# Mutations in a minibinder against an ArsR family regulator

The target is a bacterial transcriptional regulator of the ArsR family.

Target sequence: MANVKRTPQREDLVCEVFCVHGEEVERARSSMLTDDVFEEMSGFYKLFSDRTRLKILWALRNGPLCVCDLCAVVGMSQPAVSQQLQKLRNGRIVKSRREGKVVYYSLDDEHIEAALDMAMEHVEEGER

Starting binder sequence: SRYDQRAFDAYFDAALDLLAEVEKTTDPDRKDVLYRRALDNLDRAVPYADEPGKDLIRVLLRYVRQQDPGFAPDADRIEAKLN

Predicted structure:
Amino acid sequence: MANVKRTPQREDLVCEVFCVHGEEVERARSSMLTDDVFEEMSGFYKLFSDRTRLKILWALRNGPLCVCDLCAVVGMSQPAVSQQLQKLRNGRIVKSRREGKVVYYSLDDEHIEAALDMAMEHVEEGER
Amino acid sequence: SRYDQRAFDAYFDAALDLLAEVEKTTDPDRKDVLYRRALDNLDRAVPYADEPGKDLIRVLLRYVRQQDPGFAPDADRIEAKLN
Repeated sequence: MANVKRTPQREDLVCEVFCVHGEEVERARSSMLTDDVFEEMSGFYKLFSDRTRLKILWALRNGPLCVCDLCAVVGMSQPAVSQQLQKLRNGRIVKSRREGKVVYYSLDDEHIEAALDMAMEHVEEGER
Repeated sequence: SRYDQRAFDAYFDAALDLLAEVEKTTDPDRKDVLYRRALDNLDRAVPYADEPGKDLIRVLLRYVRQQDPGFAPDADRIEAKLN
């Protein structure tokens, strides 16, 4: 076996983990939200992080739908759609209104539509 | 309240699971048992339902009437409690 000369190991060029930039850290800290707000924001986004729920919400963008029509649009059974509507209603993402014997669902407010639109625009940009 | 919401969800989820099982069931006697149990759970959810929860119950009562008209009287009794 040939003799192998060991080269000196290079010194690491990176700082240790506690080498932080004080001004940048303090600026970031001054803009932090409370933990309660972050928990609420996390719950909001979790309701959008499901393909089935996104389909339901997208169907509702153009106005209220009764549950039967919603099922037809998304291709799901009524128990399956009702399960998703329960989660969305508990998170205040959708609202319902009864007209006679028919229950209609719609997006709770304009922020829900805006969130859907921003996500779609971001995905469309990635296609470029 | 949070207690009401948790109780509503427990009964409503149980009803949904039973109705999903009906979709997998071909024996009509077993289907009748599953529908009865689903309606019992919806009935038990009523005291805990806020107005949006009542709408969720109404949707499932209409579904049950459409799938099995023999349960329309039971669905009507539950719906009367929502009004």

All structures and effects on binding are model predictions, and none has been measured.

## 1. Q5S and D50A

The starting binder is the first template, the design that variants are built on and compared with. Its Q5 hydrogen-bonds to target N90, and its loop residue D50 forms a salt bridge with target R89. Following Q5S and D50A, predicted binding is reduced. The variant cannot be placed reliably on the target, and either polar contact could be the important loss.

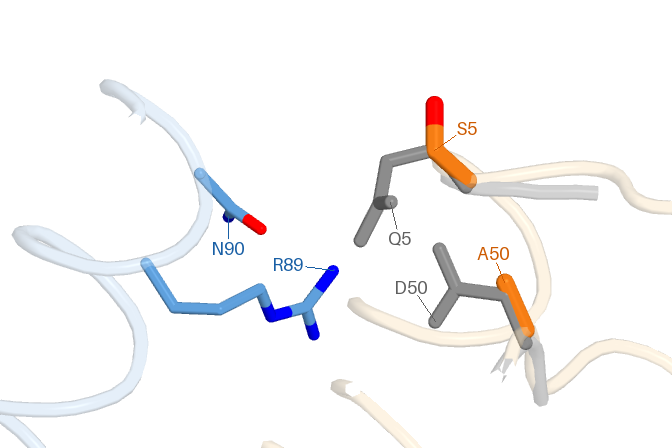
Q5S and D50A near target R89 and N90, with old side chains gray, new ones orange and target residues blue. Only one of the repeated predictions is pictured each time, with dashes for its possible hydrogen bonds; the text goes by what most predictions agree on, which may be fewer bonds.

## 2. D9N and V59I

D9 in helix 1 hydrogen-bonds to target Q86 and N90, while V59 in helix 3 rests against target V67 and V103. The mutations are predicted to destabilize the complex severely. No dependable binding mode emerges. The lost carboxylate, the bulkier isoleucine or both may be responsible.

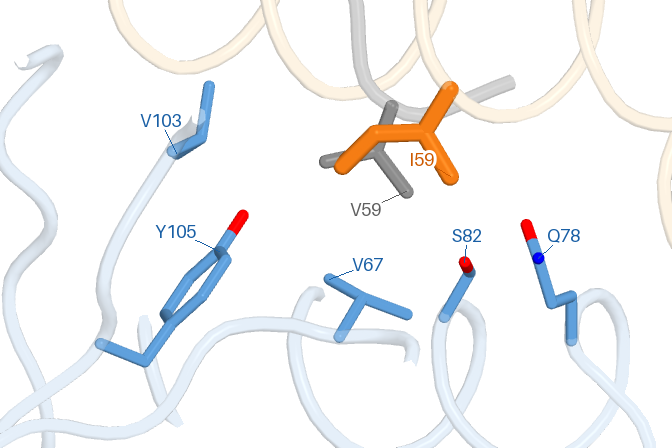
V59I with target V67, Q78, S82, V103 and Y105.

## 3. E23N and D55N

E23 in helix 1 hydrogen-bonds to target S77. D55 in helix 3 hydrogen-bonds to target S96 and lies against V103. With both mutations, predicted affinity holds. N55 preserves the aspartate's contacts, N23 makes no lasting contact, and binder V59 gains a backbone hydrogen bond and packing with target Q78. Neither negative charge appears essential.

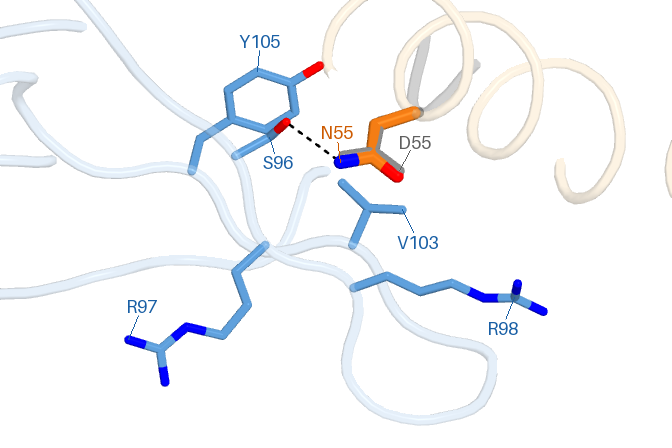
D55N with target S96, R97, R98, V103 and Y105.

## 4. E23S

Serine replaces the glutamate that bonds to target S77. As far as predicted binding goes, E23S is neutral. The shorter side chain has no persistent partner, again suggesting that this hydrogen bond is dispensable.

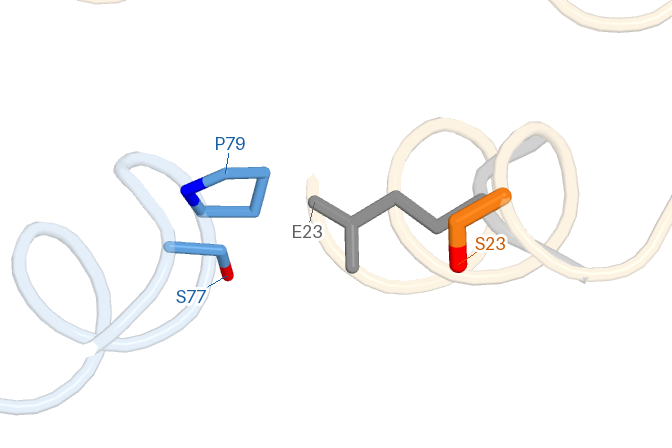
E23S with target S77 and P79.

## 5. Q66E

Q66 in helix 3 only grazes target Q78. The computed binding outlook for Q66E is likely neutral. The glutamate brushes target C68 instead, and is probably too peripheral for its charge to matter.

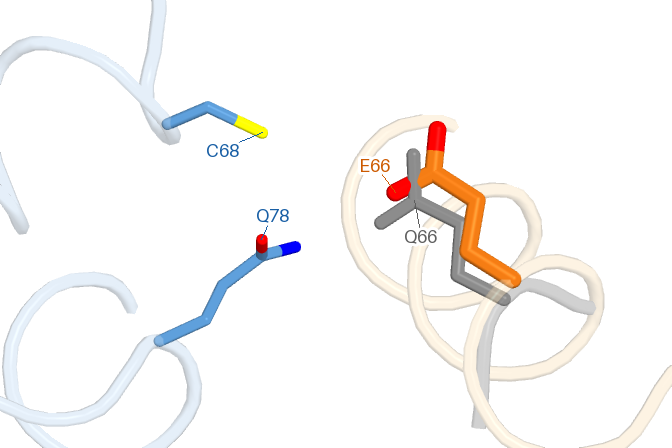
Q66E with target C68 and Q78.

## 6. D9S

This variant changes only D9, the hydrogen-bond partner of target Q86 and N90. The binder with D9S is predicted to underperform the template, and its placement is uncertain. Serine probably cannot span the target amides as the carboxylate does.

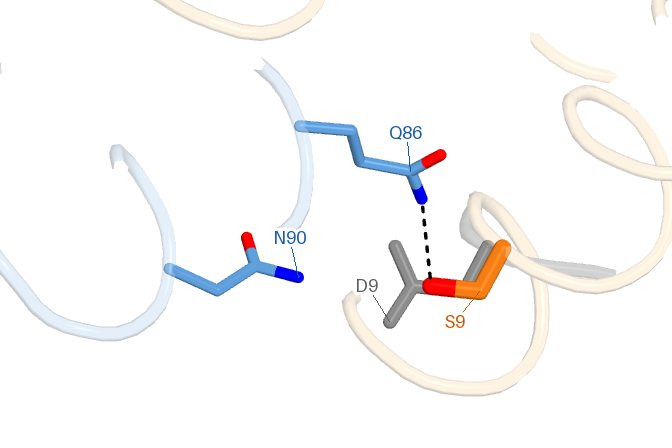
D9S with target Q86 and N90.

## 7. N83T

The binder's C-terminal N83 makes marginal contact with target R98. Following N83T, modelled binding is essentially unaltered. The threonine keeps no regular contact, so the terminus seems to contribute little.

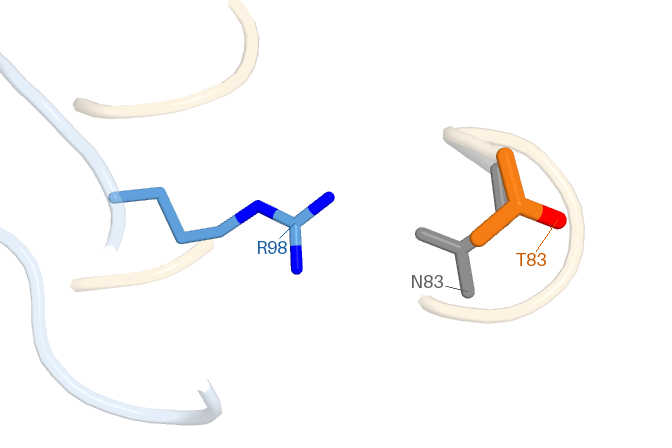
N83T with target R98.

## 8. A20M

A20 in helix 1 has no consistent contact with the target. A20M strongly stabilizes the modelled complex, and the variant becomes the template. Methionine packs against target P79 and Q83, where its long, flexible side chain probably covers surface that alanine cannot reach.

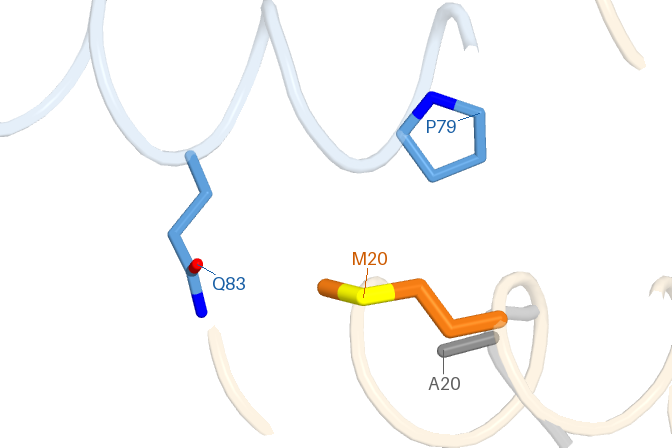
A20M with target P79 and Q83.

## 9. E23R and R58K

E23 bonds to target S77, and R58 in helix 3 lies against the similarly charged target R98. As a result of these mutations, predicted affinity decreases sharply. No trustworthy pose is available to explain this. Arginine may be too large or unfavorably charged at position 23, or lysine may lose packing while retaining the repulsion.

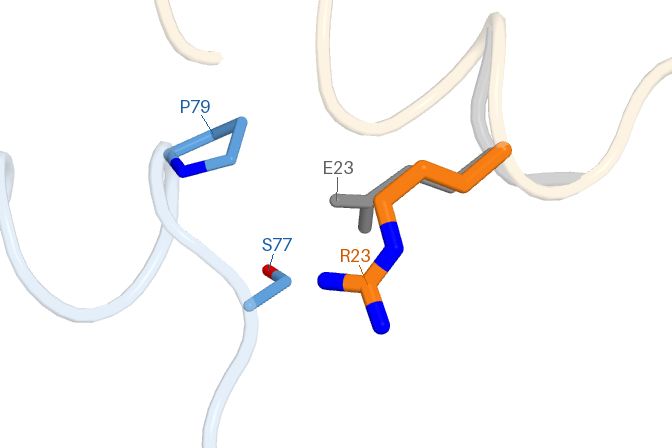
E23R, laid onto the earlier design's pose, with target S77 and P79.

## 10. Y11H

Y11 in helix 1 does not regularly engage the target. For predicted binding, Y11H is neutral. Histidine finds no partner either, consistent with a position outside the interface.

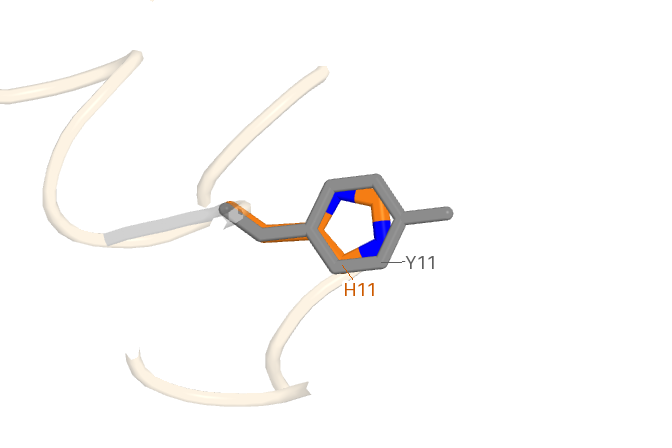
Y11H, with no target residue close enough to draw.

## 11. D50W

Tryptophan replaces the loop aspartate paired with target R89. The computed binding outlook is likely negative. W50 makes no sustained contact, so the salt bridge appears to be lost without compensating stacking on the arginine. This agrees with the variant containing D50A.

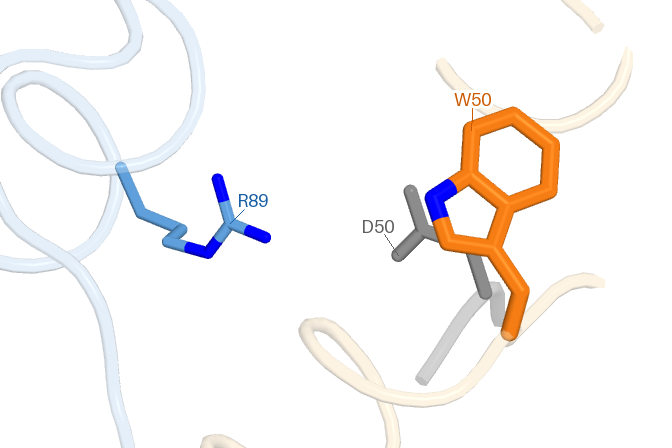
D50W with target R89.

## 12. Q5F and R62K

In this template, Q5 lightly touches target R89 and N90, and R62 in helix 3 skims target K101 and V102. The binder with Q5F and R62K is expected to bind less well than the template. F5 has no stable contact, and K62 only brushes K101. Small losses at either site could explain the decline.

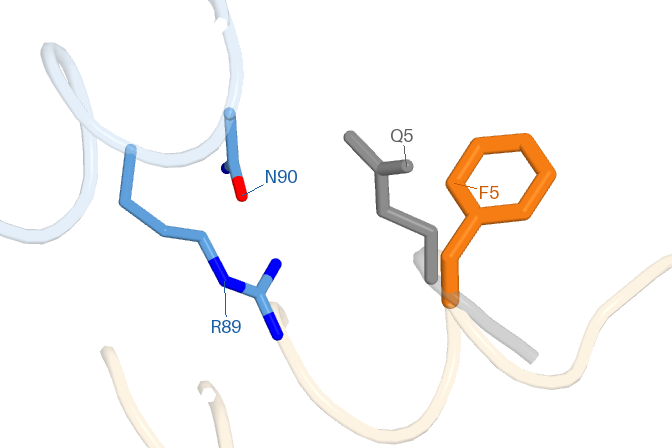
Q5F with target R89 and N90.

## 13. E23I

A branched, nonpolar residue replaces the glutamate bonded to target S77. Following E23I, predicted binding is greatly reduced, although isoleucine packs against target P79. The missing hydrogen bond is an unlikely sole cause, since serine and asparagine are tolerated in the earlier template. The site may instead disfavor hydrophobic bulk.

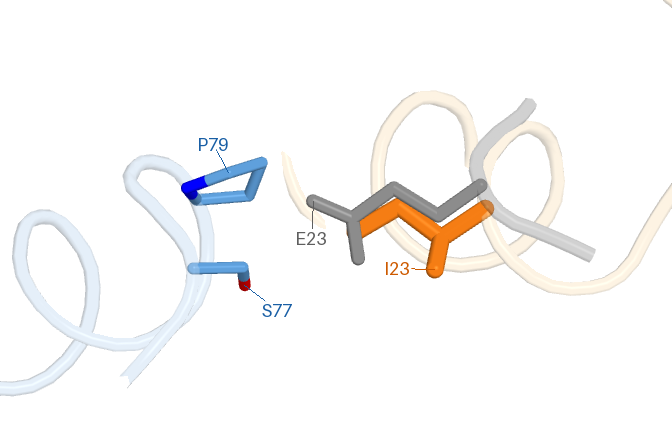
E23I with target S77 and P79.

## 14. Y3E and V22A

Neither Y3 nor V22, both in helix 1, maintains contact with the target. Together the mutations stabilize the predicted complex, and both join A20M in the template. E3 and A22 also lack steady partners, so contacts do not explain the gain, and neither mutation can be credited alone.

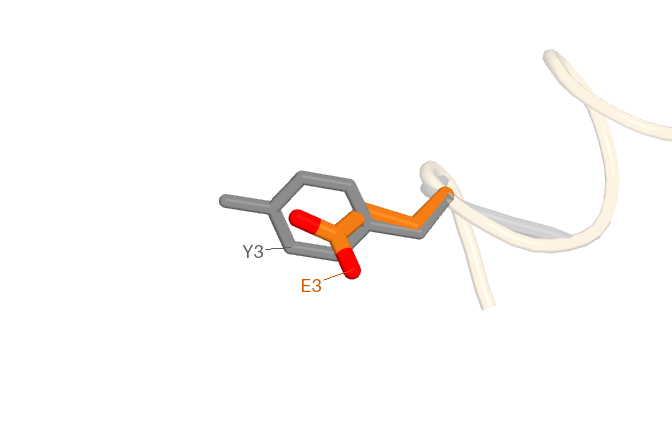
Y3E, with no target residue near enough to show.

## 15. L60Q

L60 in helix 3 sits in light contact with target P79 and S82. As a result of L60Q, computed affinity falls steeply. Glutamine hydrogen-bonds to target Q78 and S82, and binder D17 gains a bond to target Q83, but binder Q5 and R62 lose theirs to target R89 and K101. The new bonds may not repay the cost of burying a polar amide.

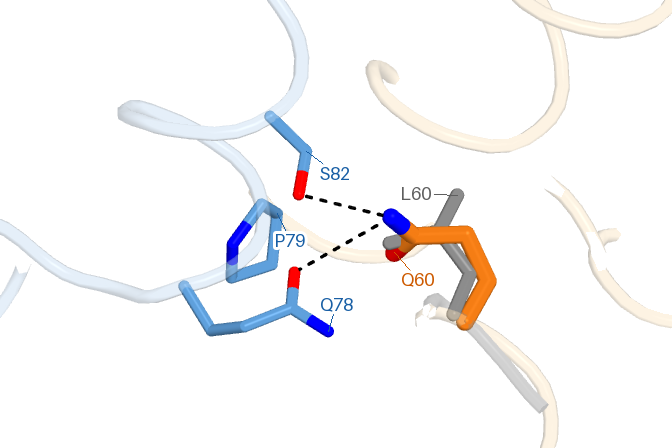
L60Q with target Q78, P79 and S82.

## 16. E3Y and M20A

Both mutations restore starting residues. E3 has no regular partner, while M20 here lightly contacts target P79, A80 and Q83. For predicted binding, the pair is highly detrimental. Neither restored residue engages the target. Variant 8 points to the loss of methionine as a cause, although E3Y may contribute.

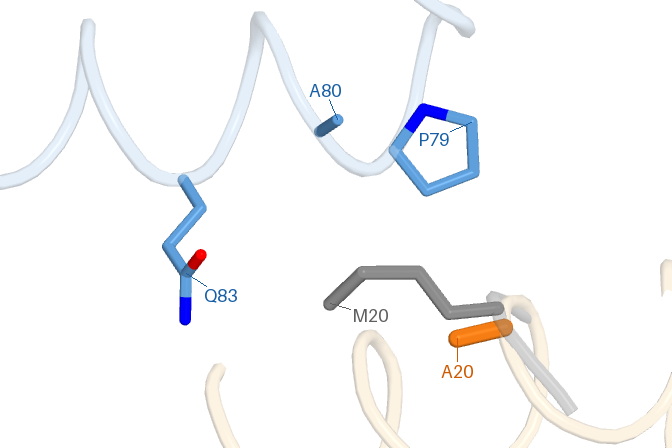
M20A with target P79, A80 and Q83.

## 17. D9Q

A longer, neutral side chain replaces the aspartate bonded to target Q86 and N90. The modelled binding outlook is strongly negative. Q9 merely grazes those residues, and binder Q5 and R62 also lose hydrogen bonds, although Q66 gains one to target Q78. Every variant lacking D9 fares worse, suggesting that aspartate's reach and charge suit this site.

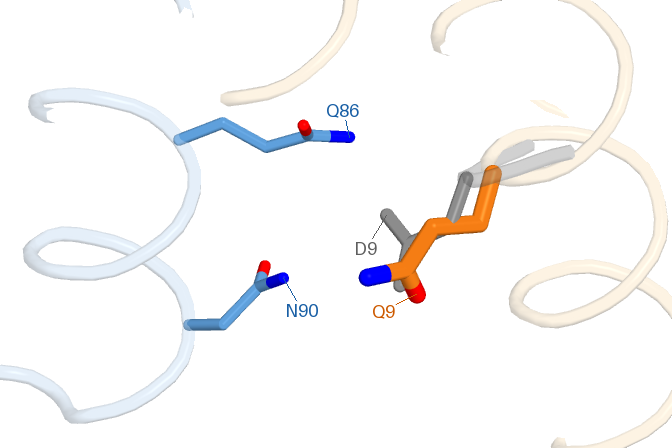
D9Q with target Q86 and N90.

## 18. L56I

L56 in helix 3 packs against target L85 and Q86. The binder with L56I roughly matches the template in predicted binding, and the mutation is not retained. Isoleucine contacts target S82 and Y105 instead, while hydrogen bonds rearrange elsewhere. The site seems to accept either aliphatic shape.

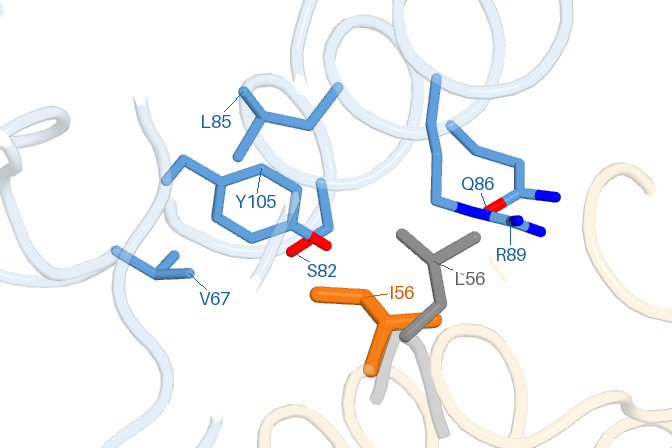
L56I with target V67, S82, L85, Q86, R89 and Y105.

## 19. L16A

L16 in helix 1 rests on target P79 and Q83. Following L16A, predicted binding is enhanced, and the mutation is kept. Alanine still contacts Q83, and binder Q5, F8 and F12 gain packing against target N90, Q86 and S82, respectively. Some contacts disappear, including the hydrogen bond from binder D13 to target Q86. The smaller residue may let helix 1 settle more favorably.

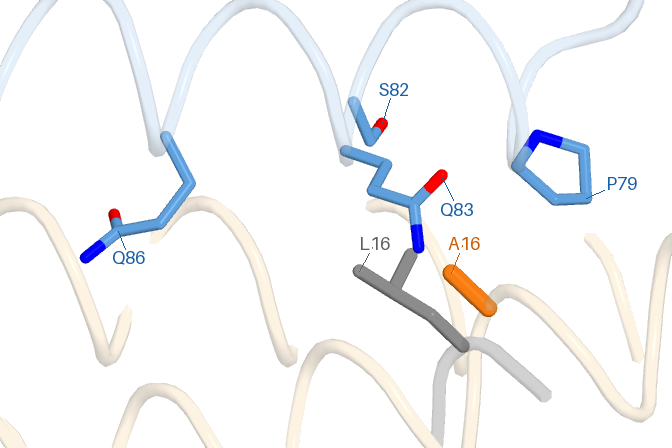
L16A with target P79, S82, Q83 and Q86.

## Final design and target preferences

The best design carries Y3E, L16A, A20M and V22A. It is predicted to bind far better than the starting binder, with a confidently modelled interface.

Final binder sequence: SREDQRAFDAYFDAAADLLMEAEKTTDPDRKDVLYRRALDNLDRAVPYADEPGKDLIRVLLRYVRQQDPGFAPDADRIEAKLN

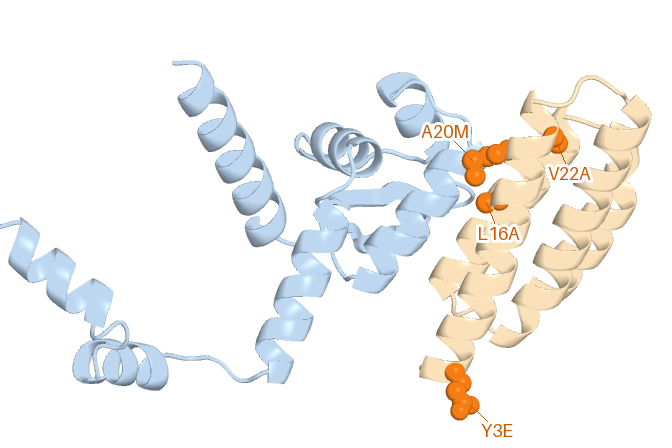
The final complex, with the target pale blue, the binder pale orange and side chains that differ from the start as orange spheres.

The predictions favor nonpolar packing along the target helix spanning Q78 to N90, supported by specific polar contacts. The clearest polar preferences are binder D9, which bonds to target Q86 and N90, and binder D50, which pairs with target R89. Near target P79, A80 and Q83, methionine is favored at position 20 and, with it present, alanine at 16. Binder F8, F12, L19, V59 and Y63 add aromatic and aliphatic packing, though none is tested alone. Position 56 accepts leucine or isoleucine, and 55 appears to accept aspartate or asparagine. E3 and A22 are favored as a pair, for reasons the contacts do not reveal.

The predictions argue against replacing binder D9 or D50, shortening M20 to alanine, or combining Q5F with R62K. They favor leucine over glutamine at 60, and glutamate or a small polar residue at 23, where isoleucine is best avoided, as is arginine combined with R58K.